# Antibody Fv design against a Rhodospirillaceae acyl carrier protein

The target was an acyl carrier protein from Rhodospirillaceae, one of a family of small, acidic proteins that carry growing fatty acid chains. Its binding site combined a largely hydrophobic helical face with neighboring loops.

Target sequence: MSDVESKIYDIIVEKTNIDRAKLTREASLSELEISSLDFVEIVFAVEEEFDIEVPYNANTQDQDFKALGDIVGAVEKLVEERG

Starting Fv: VH: EVQLVESGGGLVQPGGSLRLSCAASGFTFSKAFMNWVRQAPGKGLEWVGEILIRAKKYTTHYAESVKGRFTISRDDSKNSLYLQMNSLKTEDTAVYYCARNLFGIYSLYEEDEGTNPWGQGTTVTVSS VL: DIVMTQTPLSLSVTPGQPASISCKSSQSILRYVGIIFLNWVLQKPGQSPQRLIYEASKRASGVPDRFSGSGSGTDFTLKISRVEAEDVGVYYCMQTLDLPTFGQGTKLEIK

Co-folded model of the target and the binder:
């Protein structure tokens, strides 16, 4: 498990009631039942933790994010580009 | 209570300039993305542009129809949003609304609070 | 950009009868954790716009429960179970996933 992946899961646990054991790259985003408000809080916390900015025009329309790993991968890419 | 109050509208000739203001209260203005939306007489709503927050370097985006002529700015210490309109055309005649957090993942805060993101509007008329 | 298409563009409804407005997006506006980036906005005569529905189906604060929204990635419906005189105005669907775009509007009138 990458350091980025682990920190993202810690943030999700902090912002939600989700059992950490359910957080894997394969976990279905729709089945995790994250509320829209919690989702925004998670994004803010991820931006702060990794000192990254989610682009205003991120090309999210080209990706059908289905699993938690898709989000983890996107964050890992942004962190790498920062570094 | 959340309030957005636009002002500065009026009658102006084509080629002229006008500056609109939007006074905000009842929420943390400095953490809200701000937008301008307009409505020409008898027409639908058209997004004009946005300005982000300090953490996003006050980045602005504009509809193609106003790019290069309109400039959005904000003053977080005065809870105020501005629209500088230059080289005005008759097609710019509209009621102008300010609005907060209209789109993207950050609009979800506004939706969760259940408050109306729209201001009251100010009328701009561009004619000879 | 994402094109929003409303039908019908005009409705004339007897008070107490239901009304239904359809909206279609040119591409899916469902993203992330199952969030649908669709708002319904009402503009009453002589007034500024006001939000009725967010996330396709959630009523904004103070909106009567006779208003309901439904839909999925590209096809959306606003229903009014019993139209009242105060419901007159123009209804817009609006996508909020990207730079906002609006449907053409549906004018609701009482006959």
């Amino acid at each position: 498990m990458s350091d980025v992946e682990s920190k993202i899961y810690d943030i999700i646990v902090e912002k939600t009631n989700i059992d950490r054991a359910k957080l894997t790259r394969e976990a279905s985003l729709s089945e995790l039942e994250i509320s829209s408000l919690d989702f925004v809080e998670i994004v803010f916390a991820v931006e702060e933790e990794f000192d990254i900015e989610v682009p205003y025009n991120a090309n999210t329309q080209d990706q059908d994010f289905k699993a938690l790993g898709d989000i983890v991968g996107a964050v890992e890419k942004l962190v790498e580009e920062r570094g | 209570e959340v309030q957005l109050v636009e002002s500065g509208g009026g009658l102006v000739q084509p080629g002229g300039s006008l500056r609109l203001s939007c006074a905000a209260s009842g929420f943390t203005f400095s953490k809200a993305f701000m937008n301008w939306v307009r409505q020409a007489p008898g027409k639908g709503l058209e997004w004009v542009g946005e300005i982000l927050i300090r953490a996003k370097k006050y980045t602005t985006h504009y509809a193609e129809s106003v790019k290069g002529r309109f400039t959005i700015s904000r003053d977080d210490s005065k809870n105020s949003l501005y629209l500088q309109m230059n080289s005005l055309k008759t097609e710019d005649t509209a009621v102008y609304y300010c609005a907060r957090n209209l789109f993207g993942i950050y609009s979800l805060y506004e939706e969760d609070e259940g408050t109306n993101p729209w201001g009251q509007g100010t009328t701009v008329t561009v004619s000879s | 950009d994402i094109v929003m298409t409303q039908t019908p563009l005009s409705l004339s409804v007897t008070p107490g009868q239901p009304a239904s407005i359809s909206c279609k997006s040119s591409q899916s506006i469902l993203r992330y954790v199952g969030i649908i980036f669709l708002n319904w906005v009402l503009q009453k005569p002589g007034q500024s716009p006001q939000r009725l529905i967010y996330e396709a189906s959630k009523r904004a604060s103070g909106v009567p429960d006779r208003f309901s929204g439904s839909g999925s990635g590209t096809d959306f419906t606003l229903k009014i179970s019993r139209v009242e005189a105060e419901d007159v105005g123009v209804y817009y669907c609006m996508q909020t996933l990207d730079l906002p775009t609006f449907g053409q509007g549906t004018k609701l009138e009482i006959k």

All structures and binding effects described here were computed, and none was measured. H: and L: mark the binder's heavy and light chains, target residues have no prefix, and numbering is sequential along each chain. Each candidate was built on and compared with the baseline, the best design up to that point.

## CDR-H3, CDR-L1 and their neighbors

Per the model, H:Ile105Phe + H:Tyr109Gly + L:Val33Ile probably lowered affinity greatly. Originally, H:Ile105 lay against Val43, H:Tyr109 covered Leu37, Val40 and Phe44, and L:Val33 met Ile34 and Phe39. The candidate could not be placed reliably, so crowding by phenylalanine and lost packing at glycine were only possible causes.

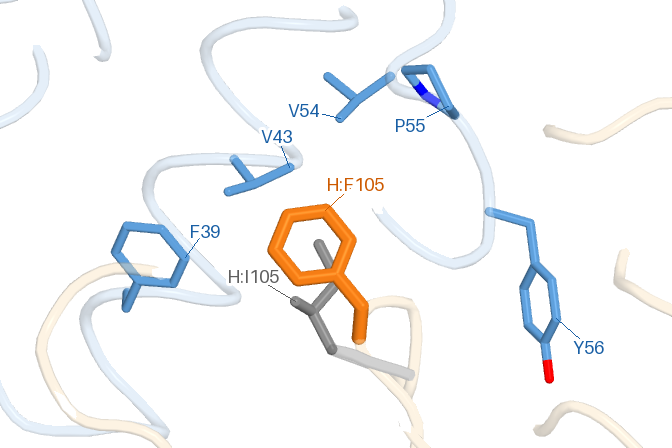
H:Ile105Phe near Val43 and Tyr56, with the old side chain gray, the new one orange and target residues blue. Each close-up shows one of several predicted models, with close polar atoms joined by dashes; the text follows the consensus of the predictions, so the two can differ.

The H:Ile105Val + L:Tyr32Val candidate's predicted affinity sank far below the baseline. No dependable complex emerged, but the smaller valines may have fallen short of Val43 and of L:Tyr32's partners, Phe39 and Phe65.

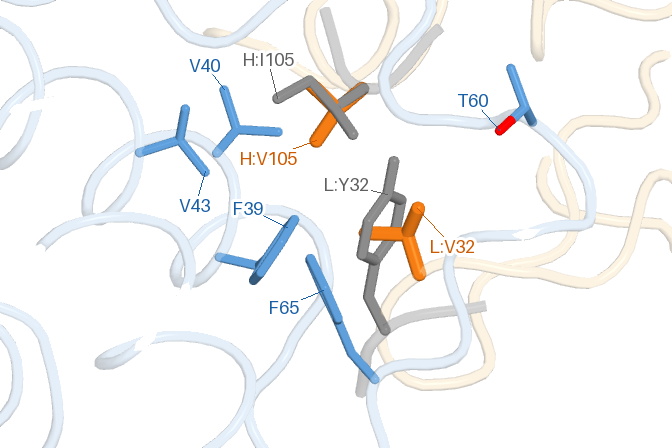
L:Tyr32Val and H:Ile105Val with Phe39, Val43 and Phe65.

When H:Glu50Tyr + H:Phe103Thr + L:Glu55Ser was applied, computed binding went down sharply. H:Glu50 had hydrogen-bonded to Tyr56, H:Phe103 had rested against that residue, and L:Glu55 had hydrogen-bonded to Ser36. Polar and nonpolar contacts were thus disturbed together, and the new geometry was uncertain.

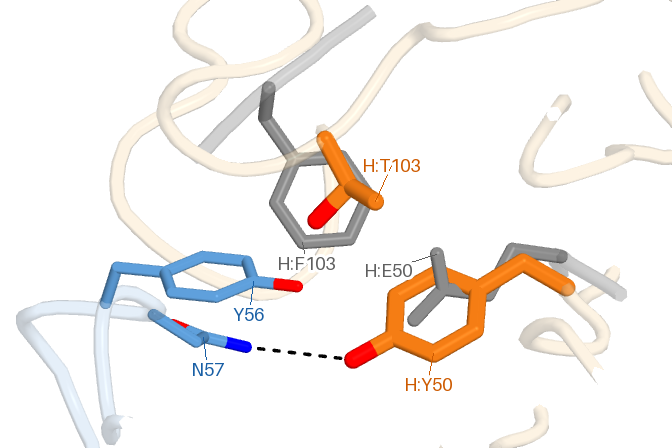
H:Glu50Tyr and H:Phe103Thr beside Tyr56 and Asn57.

Introducing H:Tyr109Pro + L:Tyr32Trp gave much looser predicted binding, with no trustworthy placement. Proline may have distorted the loop over Val40 and Phe44, or tryptophan may have fitted poorly against Phe39 and Phe65.

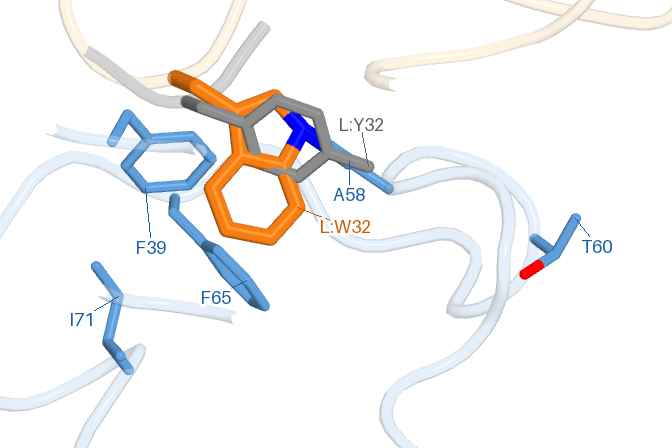
L:Tyr32Trp with Phe39, Phe65 and Ile71.

The model marked L:Tyr32Phe + L:Leu97Pro as binding far worse. L:Phe32 kept the ring but lacked the hydroxyl, while proline constrained a position that had made no lasting target contact. Without a reliable structure, the cause stayed open.

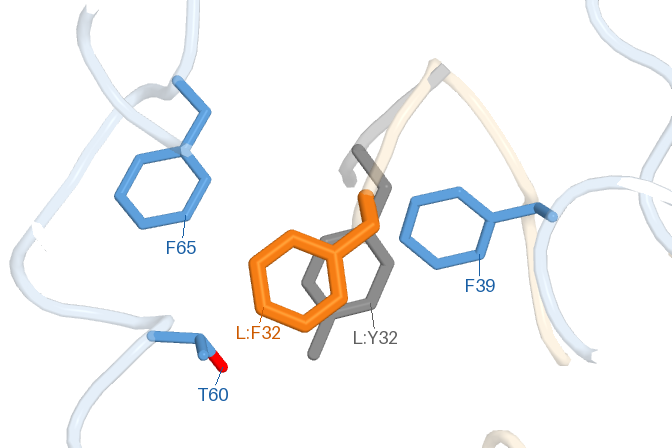
L:Tyr32Phe laid onto the baseline pose, near Phe39 and Phe65.

Per the model, L:Arg31Asn + L:Leu97Asp probably cut affinity severely. L:Arg31 had only grazed Gln63, and the candidate's orientation was unresolved, so contacts explained little. A more negative binder may have suited the acidic target poorly.

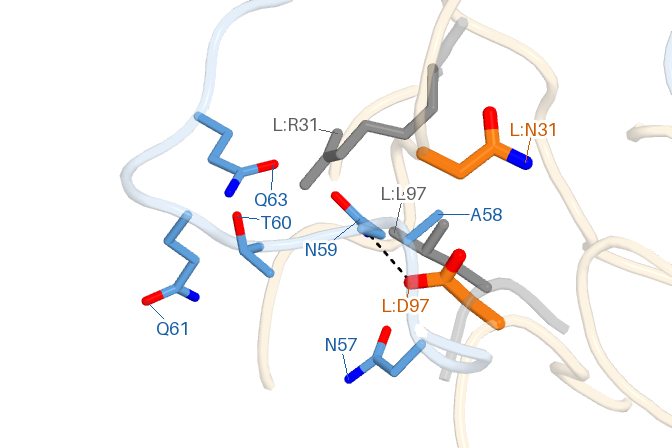
L:Leu97Asp and L:Arg31Asn near Ala58, Asn59 and Gln63.

The H:Asp112Glu + L:Tyr32Asp candidate's computed affinity fell below the baseline, again without a credible complex. H:Asp112 had merely brushed Leu37, whereas L:Asp32 put a charge where a ring had met Phe39 and Phe65, plausibly the costlier change.

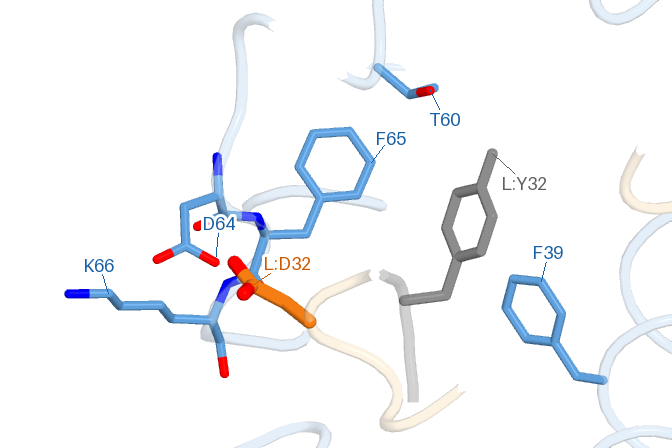
L:Tyr32Asp laid onto the baseline pose, near Phe39, Asp64 and Phe65.

## Around Phe39 and the Tyr56 loop

With L:Ile35Val + L:Leu97Tyr applied, predicted binding went down. L:Tyr97 gained packing and a backbone hydrogen bond with Ala58, H:Ile105 gained the same with Tyr56, and L:Val33 reached Leu29. However, L:Val35 only skimmed Ser36, where isoleucine had pressed against Ser36 and Phe39. That loss may have outweighed the gains.

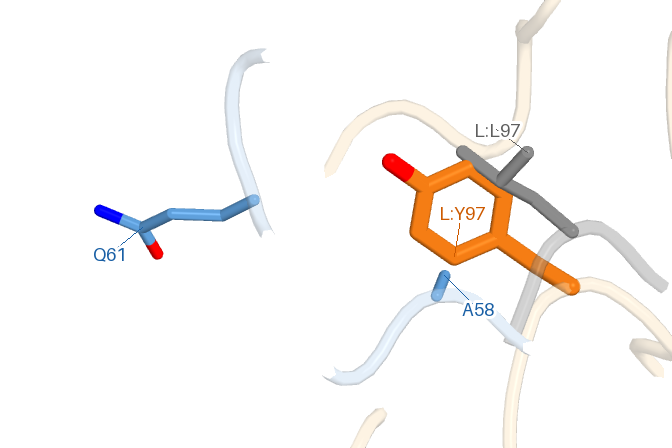
L:Leu97Tyr beside Ala58 and Gln61.

Introducing H:Glu50Met + L:Arg31Trp loosened modelled binding. L:Trp31 settled against Phe39, but H:Met50 lost glutamate's hydrogen bond and packing with Tyr56. The binder shifted and L:Val33 left Ile34, so the added aromatic contact apparently did not compensate.

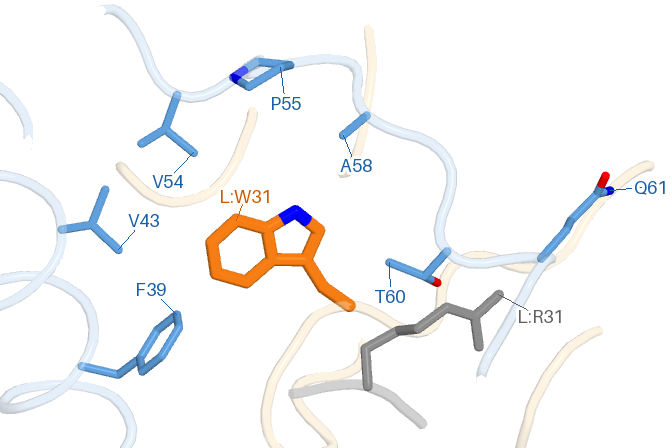
L:Arg31Trp with Phe39, Val43 and Pro55.

The model marked H:Lys56Arg + H:Ile105Leu as binding better, and this candidate replaced the starting design as the baseline. H:Arg56 kept the Glu47 salt bridge, lay against Glu53 and hydrogen-bonded to the Val54 backbone, as its broad guanidinium group allows. H:Leu105 kept Val43 and added Phe39 and a backbone hydrogen bond with Tyr56, perhaps because leucine branches farther from the main chain. Elsewhere, L:Val33 gained Leu29 and H:Tyr109 lost Leu37.

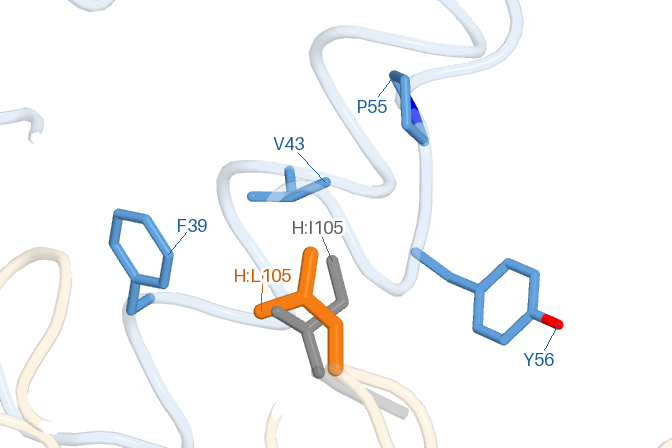
H:Ile105Leu with Phe39, Val43 and Tyr56.

Per the model, L:Val33Ile + L:Leu99Trp probably boosted affinity, and both replacements were carried forward. L:Ile33 kept the hydrophobic partners Leu29, Ile34 and Phe39. L:Trp99 only brushed Tyr56 and Asn57, much as leucine had brushed Asn57. The benefit may have been indirect: L:Tyr32 gained Ala58 packing and a backbone hydrogen bond with Phe65, while H:Leu105 traded packing against Val43 for Tyr56.

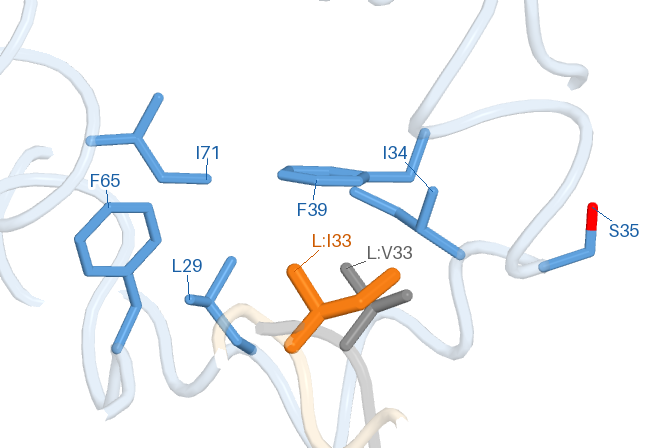
L:Val33Ile among Leu29, Ile34 and Phe39.

## CDR-H2, CDR-L3 and the acidic rim

The H:Ala55Arg + H:Tyr109Gln + L:Asp98Tyr candidate's predicted affinity rose above the baseline, and all three replacements were kept. H:Ala55 had scarcely reached Glu53. Arginine formed a salt bridge with Asp51, lay along Glu47 and hydrogen-bonded to the Glu47 and Ile52 backbones, a plausible match for this acidic patch. H:Gln109 retained only Phe44 of tyrosine's helical contacts. L:Tyr98 gave up hydrogen bonds to Asn57 and Asn59 but covered Ala58 as well as Asn59. Nearby, L:Tyr32 and L:Trp99 gained hydrogen bonds to the same loop. No single replacement could be credited.

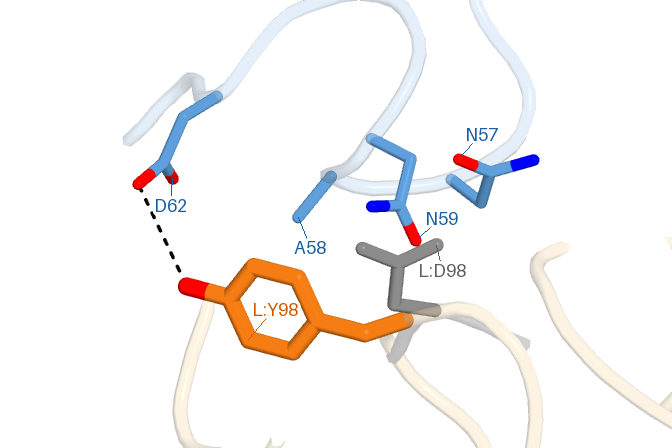
L:Asp98Tyr beside Asn57, Ala58 and Asn59.

When H:Arg56Asn + L:Arg31Asn was applied, computed binding declined. H:Asn56 hydrogen-bonded to Glu53 but lost Glu47 and Val54, and L:Asn31 lost the salt bridge that arginine had by then formed with Asp62. H:Arg55 switched its salt bridge from Asp51 to Glu47 and lost its bonds to the target backbone. Short, neutral amides seemed poor substitutes for arginine.

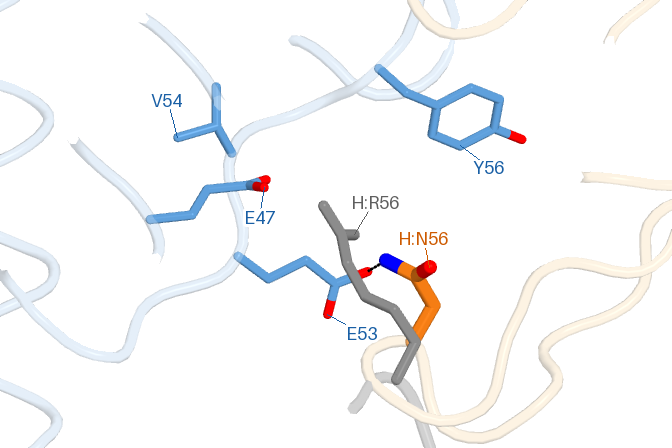
H:Arg56Asn with Glu47, Glu53 and Val54.

Introducing H:Leu108Glu + L:Leu97Gln + L:Tyr98Arg gave far looser predicted binding. In the baseline, H:Leu108 met Val40, L:Leu97 held Ala58, and L:Tyr98 covered Ala58 and Asn59. Charged or polar groups may have spoiled this packing, though the complex was too uncertain to tell.

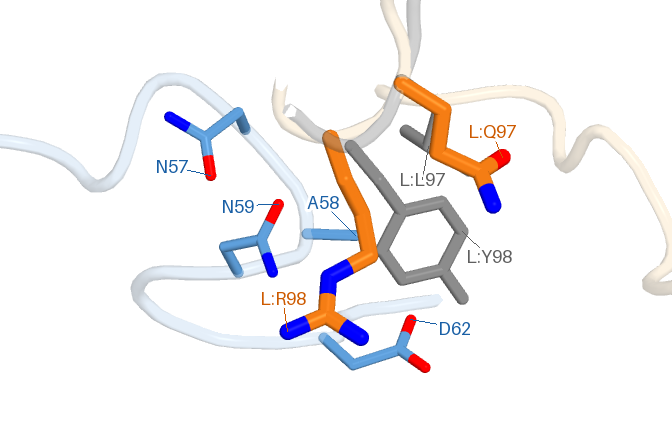
L:Tyr98Arg and L:Leu97Gln laid onto the baseline pose, near Ala58 and Asn59.

The model marked H:Arg56Tyr + H:Lys57Tyr as binding much worse. H:Tyr56 reduced the Glu47 salt bridge to a hydrogen bond and lost Val54, while H:Tyr57 added only a glancing contact with Glu53. L:Arg31 also lost Asp62. Removing positive charge beside the acidic patch probably contributed.

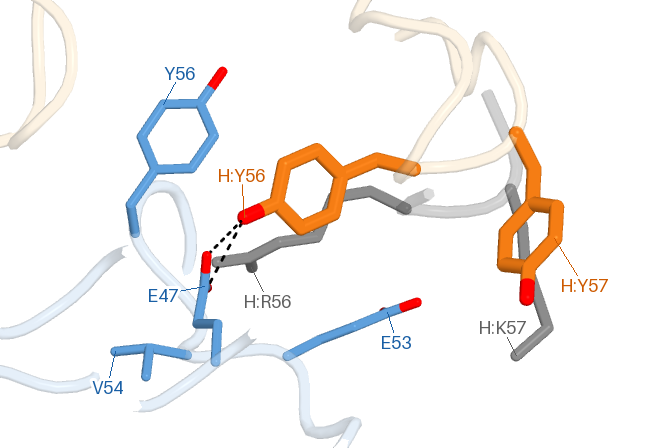
H:Arg56Tyr and H:Lys57Tyr near Glu47, Glu53 and Val54.

Per the model, H:Arg56Lys + L:Ile33Phe + L:Tyr98Ser probably lowered affinity steeply. H:Lys56 kept Glu47 and Glu53 but missed the Val54 backbone, L:Phe33 kept isoleucine's partners, and the small L:Ser98 hardly reached Ala58 and Asn59. Losses also extended to the Asp51 salt bridge and to packing against Val43 and Asp62.

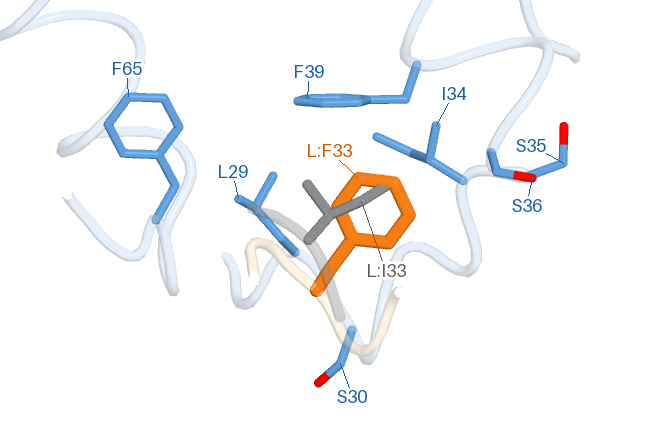
L:Ile33Phe among Leu29, Ile34 and Phe39.

The H:Arg56Lys + H:Leu105Ile + L:Trp99Leu candidate's predicted affinity sank far below the baseline. These returns to starting residues removed the contacts those positions made with Val54, Tyr56 and Asn59, respectively, and H:Arg55 lost Asp51. Preserving charge and hydrophobicity was apparently insufficient without the matching shapes.

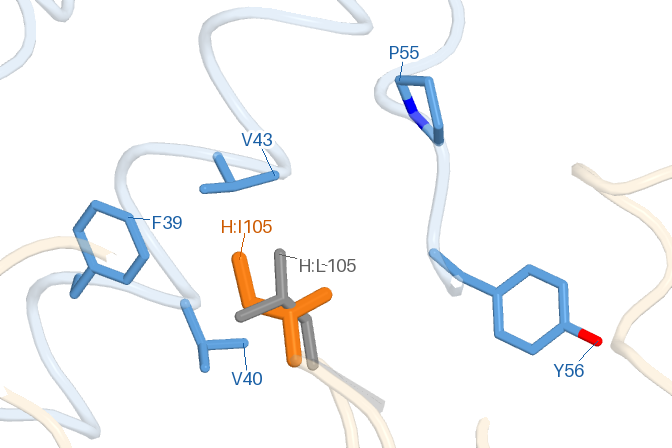
H:Leu105Ile with Phe39, Val40, Val43 and Tyr56.

## The whole interface

The best design carried H:Ala55Arg + H:Lys56Arg + H:Ile105Leu + H:Tyr109Gln + L:Val33Ile + L:Asp98Tyr + L:Leu99Trp. It was predicted to bind far better than the start, with a confidently modelled interface.

Best Fv: VH: EVQLVESGGGLVQPGGSLRLSCAASGFTFSKAFMNWVRQAPGKGLEWVGEILIRRRKYTTHYAESVKGRFTISRDDSKNSLYLQMNSLKTEDTAVYYCARNLFGLYSLQEEDEGTNPWGQGTTVTVSS VL: DIVMTQTPLSLSVTPGQPASISCKSSQSILRYIGIIFLNWVLQKPGQSPQRLIYEASKRASGVPDRFSGSGSGTDFTLKISRVEAEDVGVYYCMQTLYWPTFGQGTKLEIK

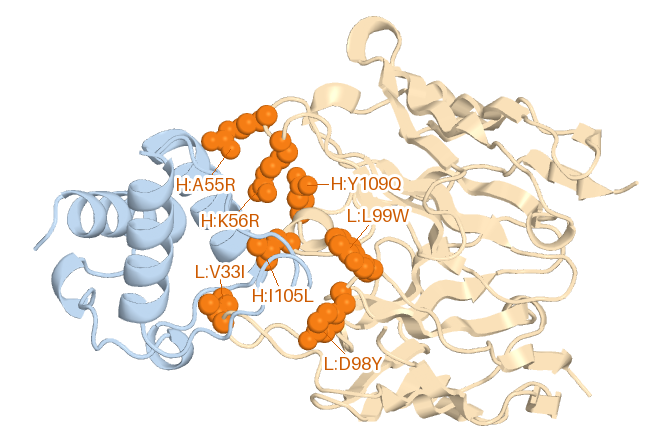
The whole complex, with the target pale blue, the binder pale orange and side chains differing from the start as orange spheres.

At the acidic rim, the predictions favored arginine: H:Arg55 and H:Arg56 reached both carboxylates and backbone between Glu47 and Val54, and L:Arg31 paired with Asp62. Around Phe39, they favored aliphatic H:Leu105, L:Ile33 and L:Ile35 alongside aromatic L:Tyr32, with H:Leu108 on Val40. Tyr56 was held by hydrogen bonds from H:Glu50 and H:His61 and by nonpolar neighbors including H:Phe103. L:Leu97 and the aromatic L:Tyr98 and L:Trp99 covered Ala58 and Asn59.

The predictions disfavored candidates that replaced L:Tyr32, H:Glu50, L:Arg31 or H:Arg56, shortened the side chains around Phe39, or put proline or charge at packing positions. Because every candidate combined replacements, these preferences for individual positions remained inferences.